User: The target is a DUF3515 domain-containing protein from Streptacidiphilus.

Target sequence: MTRIAAPFALTAATALLLTACGGGGGGRVPVAAPTTTGAVAQQCAALQKALPKTLMGLDRRDTTPAGDATAAWGDPAVTLRCGAGMPSVLDPHSKDYNPEGDNLSGAEIGGVCWASVHNPADKSFTFSSVDQQAIVEVYVPGAYFGRQSPLGELAGAVAKASPLDADRKFSCA

Starting minibinder: MVFLSFKGEEGKEFQKEARKRAEEYKKTGEFTEQAEKLIKELKKKFKDISDKRIKYFVYFLFIN

The predicted pose of the binder on its target:
Amino acid sequence: MTRIAAPFALTAATALLLTACGGGGGGRVPVAAPTTTGAVAQQCAALQKALPKTLMGLDRRDTTPAGDATAAWGDPAVTLRCGAGMPSVLDPHSKDYNPEGDNLSGAEIGGVCWASVHNPADKSFTFSSVDQQAIVEVYVPGAYFGRQSPLGELAGAVAKASPLDADRKFSCA
Amino acid sequence: MVFLSFKGEEGKEFQKEARKRAEEYKKTGEFTEQAEKLIKELKKKFKDISDKRIKYFVYFLFIN
């Protein structure tokens, strides 16, 4: 009986195919995990425990890779990255540095200074908590344009999890 | 360091007025209609501020 091995080999390949996740529709949301160490990693772990099960009326979804630095809600996904870098338009070492750009705004929402980068082509927003030690980046797809954004729902948890960075202070509207 | 706000006395006045009026306008109707109304009014008053900066700041205020 030498013909049993082929079905098990196909079964192993099938199991690998079952772990493949499509973006956007269902299953896990692909979100690039920031590299975090030390205090920022601890702050992101604390934030993760405080994140809501629903955001903007959207249900929470698992991310891939899994970890404490990412979260997602809804389809299309609103995503969160904890320990993100400074937005490239606000990073003086970036080729995209443009702090006077028209699509950049900043305002205090819920006691947190949020930088906002709007993409007018797809109507998306990317928000960043630029004064916190752990910068929290929140992406809102253009499909939600005109809806209440997540910042009022998130700001309390963000401020509690991550203190102000003494070396960064933005003038925020 | 870097300003995420509007510069100068005109910029400070603009931010204060935009924040107050955005709260009033977003309570009274559909997002796009009310935002465009406020943007037009602010552009008339604050001529030295970029039209696109006014527009995208009002959008930011309205959704928050």
């Amino acid at each position: 009986m030498t013909r049993i091995a082929a079905p098990f080999a196909l079964t192993a390949a099938t199991a690998l195919l079952l772990t493949a996740c499509g973006g956007g529709g269902g299953g896990r949301v692909p979100v690039a995990a920031p590299t975090t160490t030390g205090a920022v990693a601890q702050q992101c772990a604390a934030l993760q425990k405080a994140l809501p099960k629903t955001l903007m009326g959207l249900d929470r979804r698992d991310t891939t890779p899994a970890g404490d630095a990412t979260a997602a809600w809804g389809d299309p996904a609103v995503t969160l990255r904890c320990g993100a870098g400074m937005p490239s338009v606000l990073d003086p070492h970036s080729k995209d540095y443009n702090p006077e750009g028209d699509n950049l705004s900043g305002a205090e929402i819920g006691g947190v200074c949020w930088a906002s980068v709007h993409n007018p082509a797809d109507k998306s927003f990317t928000f960043s908590s630029v004064d916190q030690q752990a910068i929290v980046e929140v992406y809102v797809p253009g499909a939600y344009f005109g809806r209440q954004s997540p910042l009022g729902e998130l700001a309390g948890a963000v401020a509690k999890a991550s203190p102000l960075d003494a070396d960064r202070k933005f003038s925020c509207a | 360091m870097v300003f995420l706000s509007f510069k100068g006395e005109e910029g400070k006045e603009f931010q204060k007025e935009a924040r107050k009026r955005a709260e009033e306008y977003k309570k009274t109707g559909e997002f796009t209609e009310q935002a465009e109304k406020l943007i037009k009014e602010l552009k008339k008053k604050f001529k030295d501020i970029s039209d696109k900066r006014i527009k995208y700041f009002v959008y930011f205020l309205f959704i928050n």

All structures and binding changes here are computed predictions, not experimental observations.

Explain whether the M1Q, S5L, S50N, F57Y candidate is predicted to gain or lose affinity relative to the start.

Expert: It gains predicted affinity and becomes the reference. In the binder's opening loop, Ser5 hydrogen-bonds to target Ser171, whereas Leu5 lies against target Leu104 and Ser105, and binder Phe3 takes up a backbone bond to Ser171. Binder Asn50 gives up serine's bond to target Asp102, while the new Gln1 and Tyr57 only graze the target. Added nonpolar contact may help, but no single mutation can be credited.

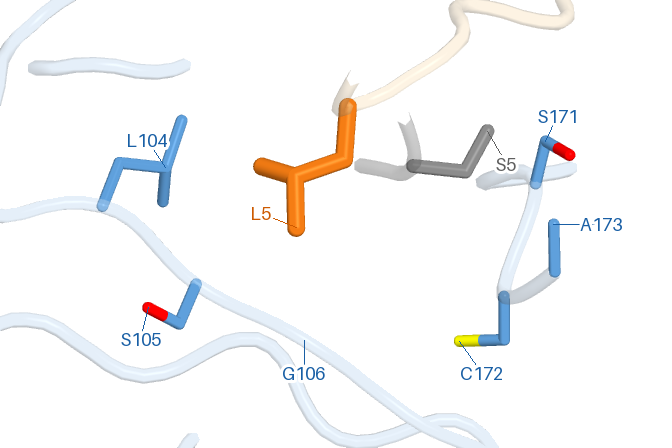
S5L near target Leu104, Ser105 and Ser171, with the old side chain gray, the new one orange and target residues blue. Here and below, any dashes link polar atoms that lie close in one sampled model; the discussion ignores those that don't recur across predictions.

User: Does the F3D, F31Y, R53K, I63F candidate lose predicted affinity?

Expert: Yes, a great deal, so the reference stays. Binder Phe3 rests on target Leu90, Leu104 and Phe170, a greasy patch that charged aspartate abandons. In binder helix 2, Tyr31 loses phenylalanine's packing on target Phe145 and Gly146. In helix 3, Phe63 loses isoleucine's contact with target Phe125, while Lys53 still meets target Asp102. The lost hydrophobic packing is the likely cost.

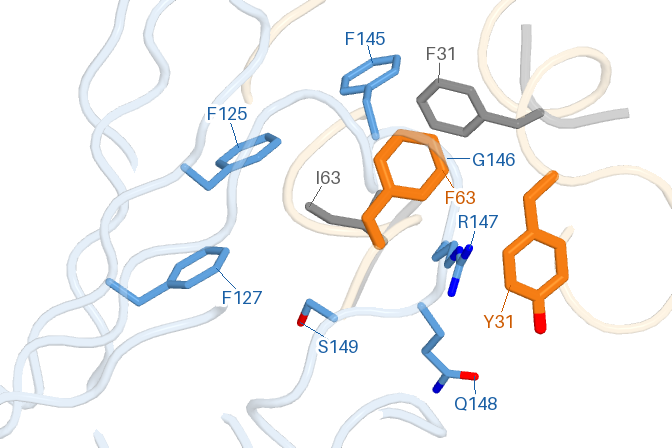
I63F and F31Y near target Phe125, Phe145 and Gly146.

User: Is E17L, R21K, Y56M, I63F expected to outperform the reference at binding?

Expert: No, it is expected to underperform and is set aside. Binder positions 17 and 21, in helix 1, make no lasting target contact. In helix 3, Tyr56 spans target Asp102, Asn103, His118 and Pro120, but the narrower methionine keeps only Asn103 and His118. Binder Phe63 reaches target Phe127 and Val140 but loses the backbone bond to Ser149. Either loss could matter.

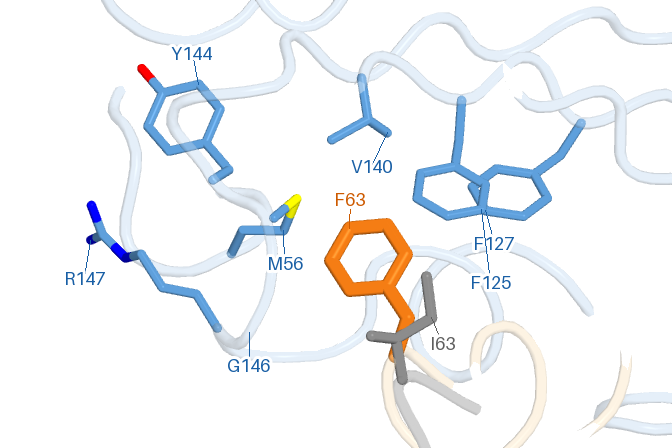
I63F near target Phe125, Phe127, Val140 and Arg147.

User: Explain whether Q1M with F31I gains or loses affinity in the predictions.

Expert: It loses much of its predicted affinity and is dropped. Binder Met1 adds contact with target Pro92 and backbone bonds to Asp167 and Lys169, where glutamine only brushes the surface. Binder Ile31, however, loses touch with target Phe145 and Gly146, suggesting that a shorter, branched side chain cannot replace the phenyl ring.

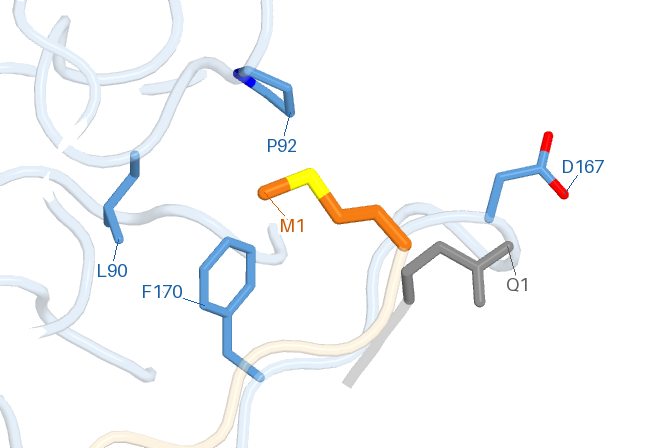
Q1M near target Pro92, Asp167 and Phe170.

User: Does V2I, A35S, K47P lose predicted affinity?

Expert: No, it is predicted to gain, and becomes the reference. Binder Ile2 touches target Ser171 more lightly than valine does, and positions 35 and 47 stay off the interface. Elsewhere, binder Phe3 adds target Gly106 and Cys113, and binder Gln1 settles against target Phe170. The opening loop may sit better, though the mutated residues' own contacts don't explain the gain.

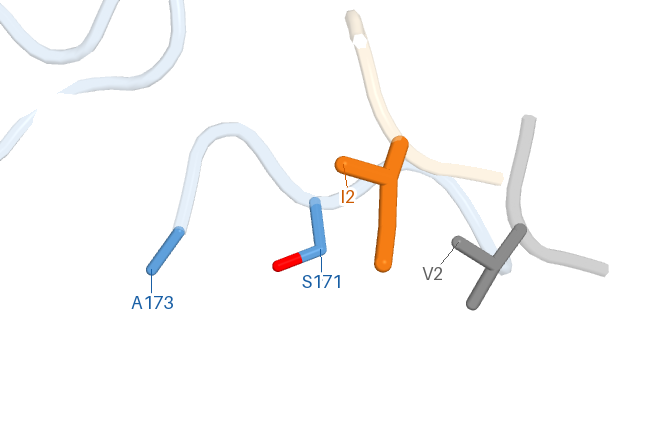
V2I near target Ser171 and Ala173, with the old binder overlaid on the new pose.

User: Is F31E, K52E, R53K, Y59E predicted to outbind the reference?

Expert: No, it falls far short in the prediction and is discarded. No reliable bound arrangement emerges, so only the old contacts offer clues. Binder Phe31 and Tyr59 both lean on target Phe145, a poor partner for glutamate. Binder Lys52 and Arg53 flank target Asp102, which would probably repel Glu52.

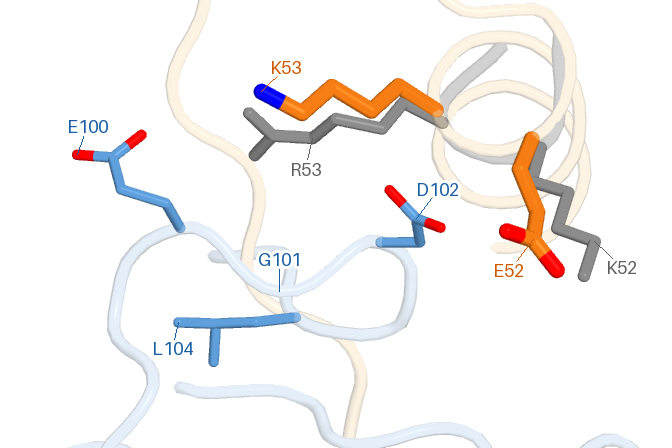
R53K and K52E near target Glu100 and Asp102, overlaid on the earlier design's pose.

User: Explain whether L5Y with R53N raises or lowers predicted affinity.

Expert: It lowers predicted affinity sharply, and the reference stands. The binder's placement is too uncertain to read new contacts. Tyrosine may be too bulky where binder Leu5 meets target Ser105, and Asn53 lacks arginine's reach and positive charge beside target Asp102.

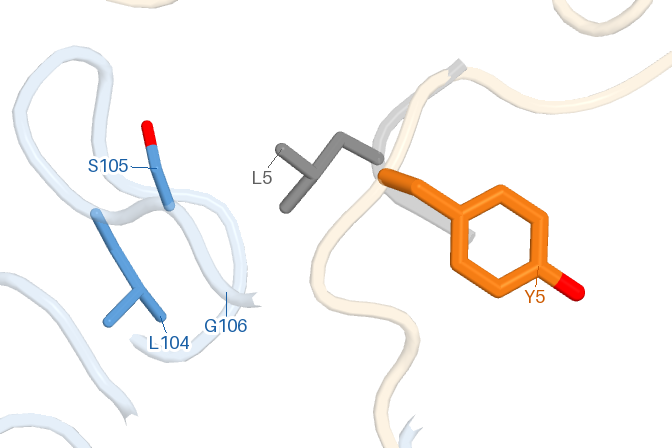
L5Y near target Leu104, Ser105 and Gly106, overlaid on the earlier design's pose.

User: Is Q1P, Y59H, N64S predicted to lose affinity?

Expert: Yes, the predicted loss is large, and none of these is kept. The binder's terminal Asn64 touches target Ile109 and hydrogen-bonds to Ser149, while the smaller serine makes only a backbone bond to Gln148. Binder His59 retains tyrosine's contact with target Phe145. Binder Pro1 loosens from target Lys169 and Phe170, and binder Phe3 loses several partners, so both ends of the chain seem less well anchored.

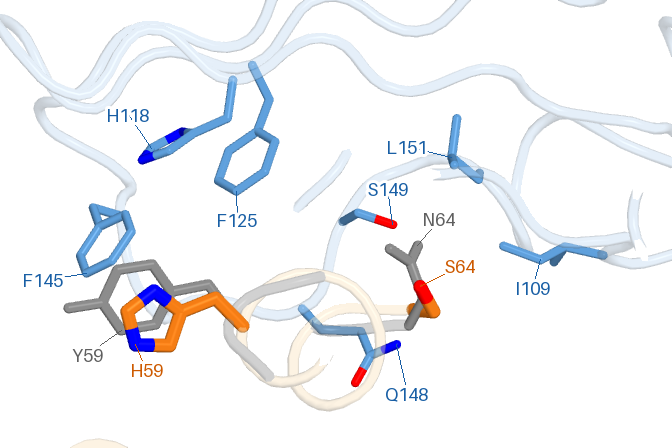
N64S and Y59H near target Ile109, Phe145, Gln148 and Ser149.

User: Does F31D, F60Q, I63L outperform the reference in predicted binding?

Expert: No, its predicted binding is far weaker, so it is dropped. In helix 3, binder Phe60 covers target Ser105, Gly106, Ala107, Ser116 and Phe127. Glutamine hydrogen-bonds to Ser116 but otherwise keeps only Phe127. Binder Asp31 leaves target Phe145, Leu63 loses target Gly146 and Arg147, and the binder shifts position. New polar bonds apparently cannot repay so much lost packing.

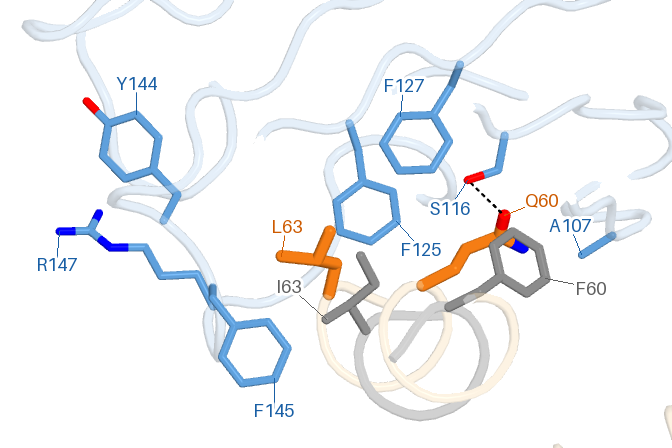
I63L and F60Q near target Ser116, Phe125 and Phe127.

User: Explain whether R53Y with F62E gains or loses predicted affinity.

Expert: It loses heavily in predicted affinity and is not kept. The complex has no trustworthy modelled arrangement. Binder Tyr53 removes a positive charge beside target Asp102. Binder Phe62 only skims target Gln148, so any harm from glutamate might come through the binder's own fold.

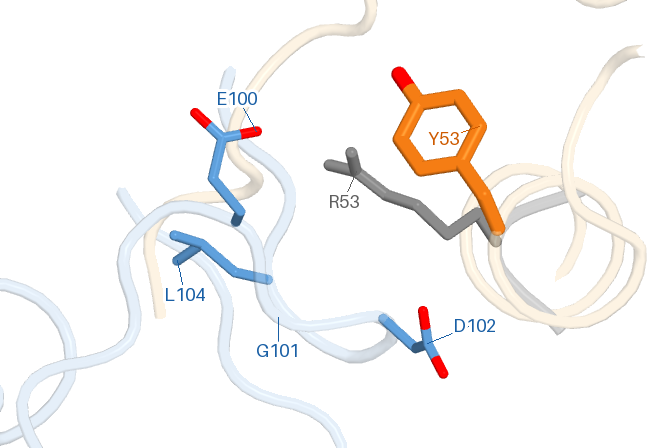
R53Y near target Gly101, Asp102 and Leu104, overlaid on the earlier design's pose.

User: Does F3I, I63L, N64R lose affinity in the predictions?

Expert: Yes, predicted affinity drops steeply, leaving the reference unchanged. Binder Phe3 fills a pocket that includes target Leu90, Leu104, Ala115, Val130 and Phe170. Isoleucine keeps only Phe170 and loses the backbone bond to Ser171, so being hydrophobic seems insufficient here. Binder Leu63 trades target Arg147 for Phe145, and Arg64 adds target Ala107, without making up the difference.

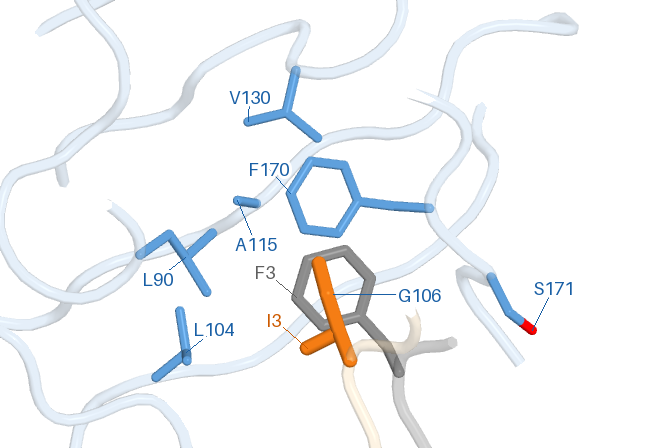
F3I near target Leu90, Leu104, Ala115 and Phe170.

User: Is Q1V, F3T, F31M, R53P expected to bind better than the reference?

Expert: No, it is expected to bind far worse and is set aside, with no dependable placement on the target. The binder loses the rings that meet target Phe170 and Phe145, along with the charge beside target Asp102. Proline may also distort helix 3, so the causes can't be separated.

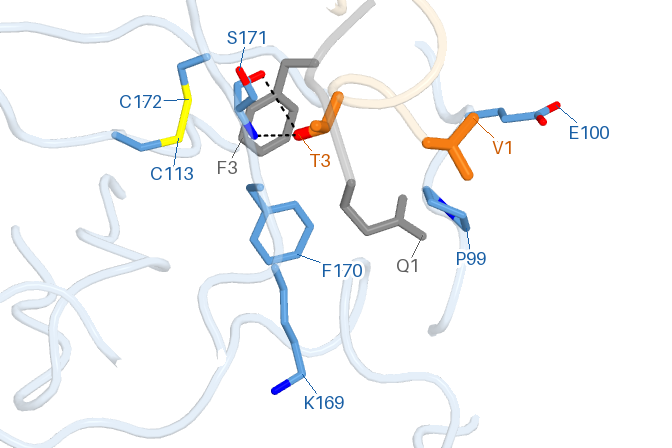
F3T and Q1V near target Lys169, Phe170 and Ser171.

User: Explain whether Q1M, F3W, L5I gains or loses predicted affinity.

Expert: Neither; predicted affinity is about the same, and the reference stays. Binder Trp3 keeps target Gly106, Ala115 and Phe170, though it loses phenylalanine's other contacts, so a large ring may be a workable substitute. Binder Met1 moves to target Ser171, and Ile5 leaves target Ser105 and just brushes Leu104. Since Q1M is tolerated here, F31I looks the likelier cause of their earlier joint loss.

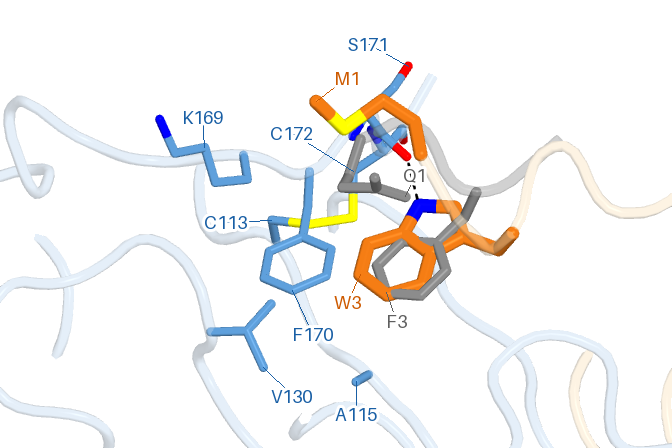
F3W and Q1M near target Ala115, Phe170 and Ser171.

User: Does I2F, F31V, R53F, F62A lose predicted affinity?

Expert: Yes, by a wide margin, and it is discarded. Its binding position is unresolved. Binder Ile2 and Phe62 have little target contact to lose, which points toward Val31, probably too short for target Phe145, and Phe53, which offers target Asp102 no charge.

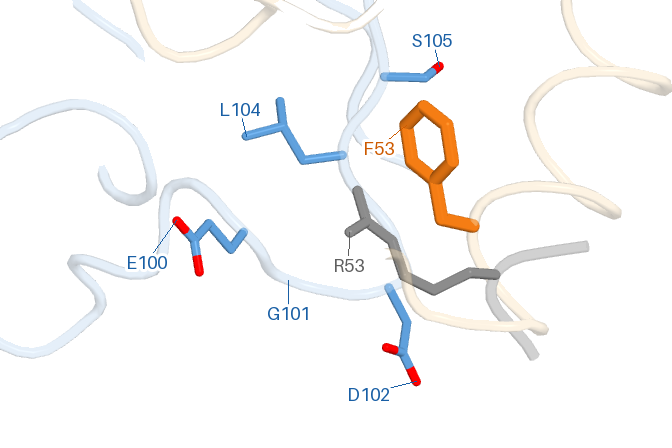
R53F near target Gly101, Asp102 and Leu104.

User: Is R19M with T28K predicted to outperform the reference?

Expert: Yes, it outperforms in predicted binding and becomes the reference. Both positions lie in binder helix 1, without lasting target contact before or after, so their contacts don't explain the gain. Methionine and lysine both suit helices and may steady the fold.

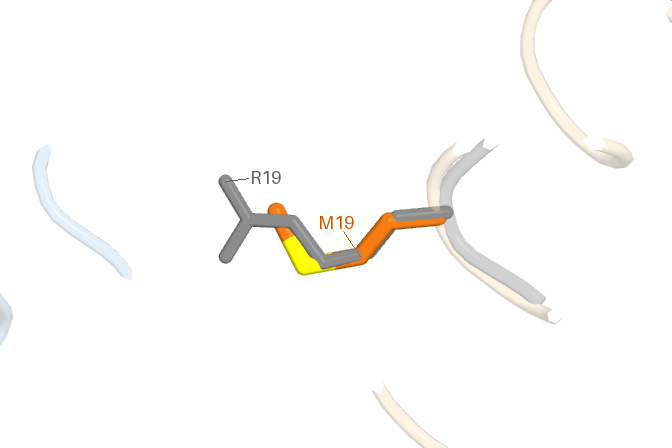
R19M, with no target residue close enough to be drawn.

User: Explain whether F3Y, Y57N, F60M gains or loses predicted affinity.

Expert: It loses a large amount of predicted affinity and is dropped. Binder Tyr3 leaves phenylalanine's pocket and only grazes target Ser171, perhaps because its hydroxyl is costly to bury. Binder Met60 gains target Phe125 but loses Ser105 and Gly106, while position 57 remains marginal. The whole binder also shifts, which blurs each mutation's share.

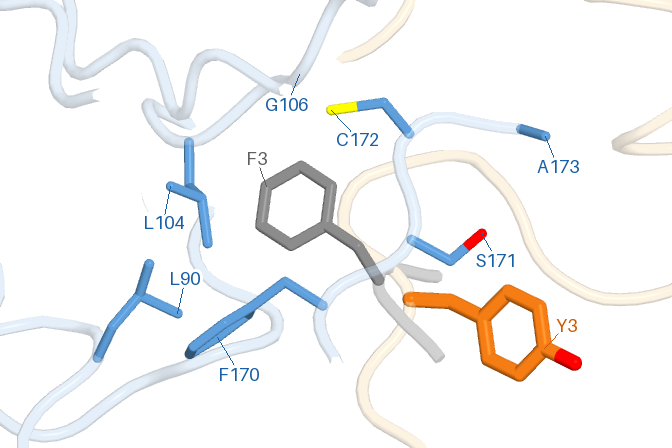
F3Y near target Leu90, Leu104, Phe170 and Ser171.

User: Is K52D with R53I predicted to lose affinity?

Expert: Yes, the predicted loss is severe, and the reference holds. No convincing complex emerges. In the reference, binder Lys52 and Arg53 both contact target Asp102, and the arginine hydrogen-bonds to the backbone of target Gly101, Asp102 and Leu104. Isoleucine's side chain cannot make those bonds, and Asp52 would probably face a like charge.

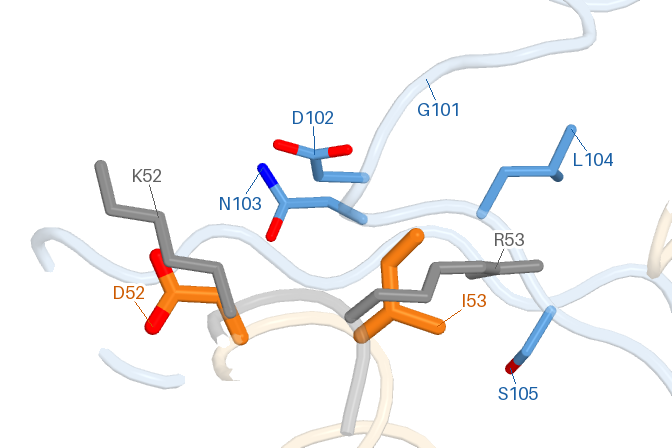
R53I and K52D near target Gly101, Asp102 and Leu104.

User: Which design is best overall, and what does this target want?

Expert: The best is the R19M, T28K candidate, which also carries M1Q, V2I, S5L, A35S, K47P, S50N and F57Y. It is predicted to bind far better than the start, with a confidently modelled interface.

Final sequence: QIFLLFKGEEGKEFQKEAMKRAEEYKKKGEFTEQSEKLIKELKKKFPDINDKRIKYYVYFLFIN

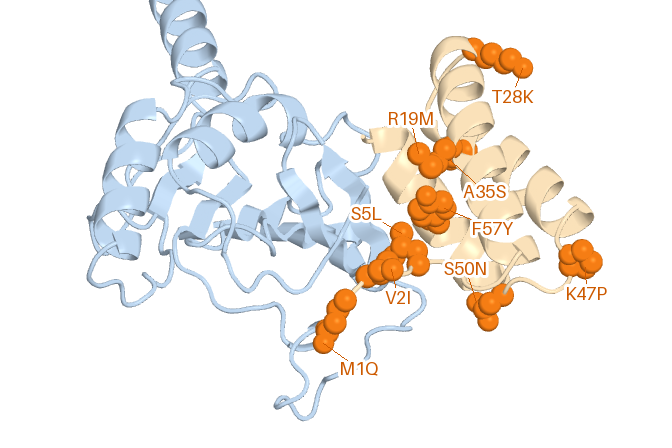
The final complex, with the target pale blue, the binder pale orange and side chains that differ from the start as orange spheres.

The predictions favor large hydrophobic anchors on the binder: Phe3, or possibly tryptophan, in the pocket by target Leu90 and Phe170; Phe31 and Tyr59 against target Phe145; and Phe60 across target Ser105 to Ala107 and Phe127. Leucine at binder position 5 suits the surface by target Ser105, and isoleucine appears tolerated.

They also favor positive charge toward the target's acidic loop, with binder Lys52 and Arg53 at Asp102 and binder Lys7 forming a salt bridge to Glu100. Binder Tyr56 covers target Asn103, His118 and Pro120, while binder Ile63 and Asn64 combine packing with hydrogen bonds around target Ser149.

They disfavor smaller or polar replacements for the aromatic anchors, tyrosine at binder position 3, and acids facing target Asp102. Every candidate that replaces binder Phe31, Arg53, Phe60 or Ile63 fares worse, even with similar side chains, although those mutations always come with others, so their separate effects remain inferences.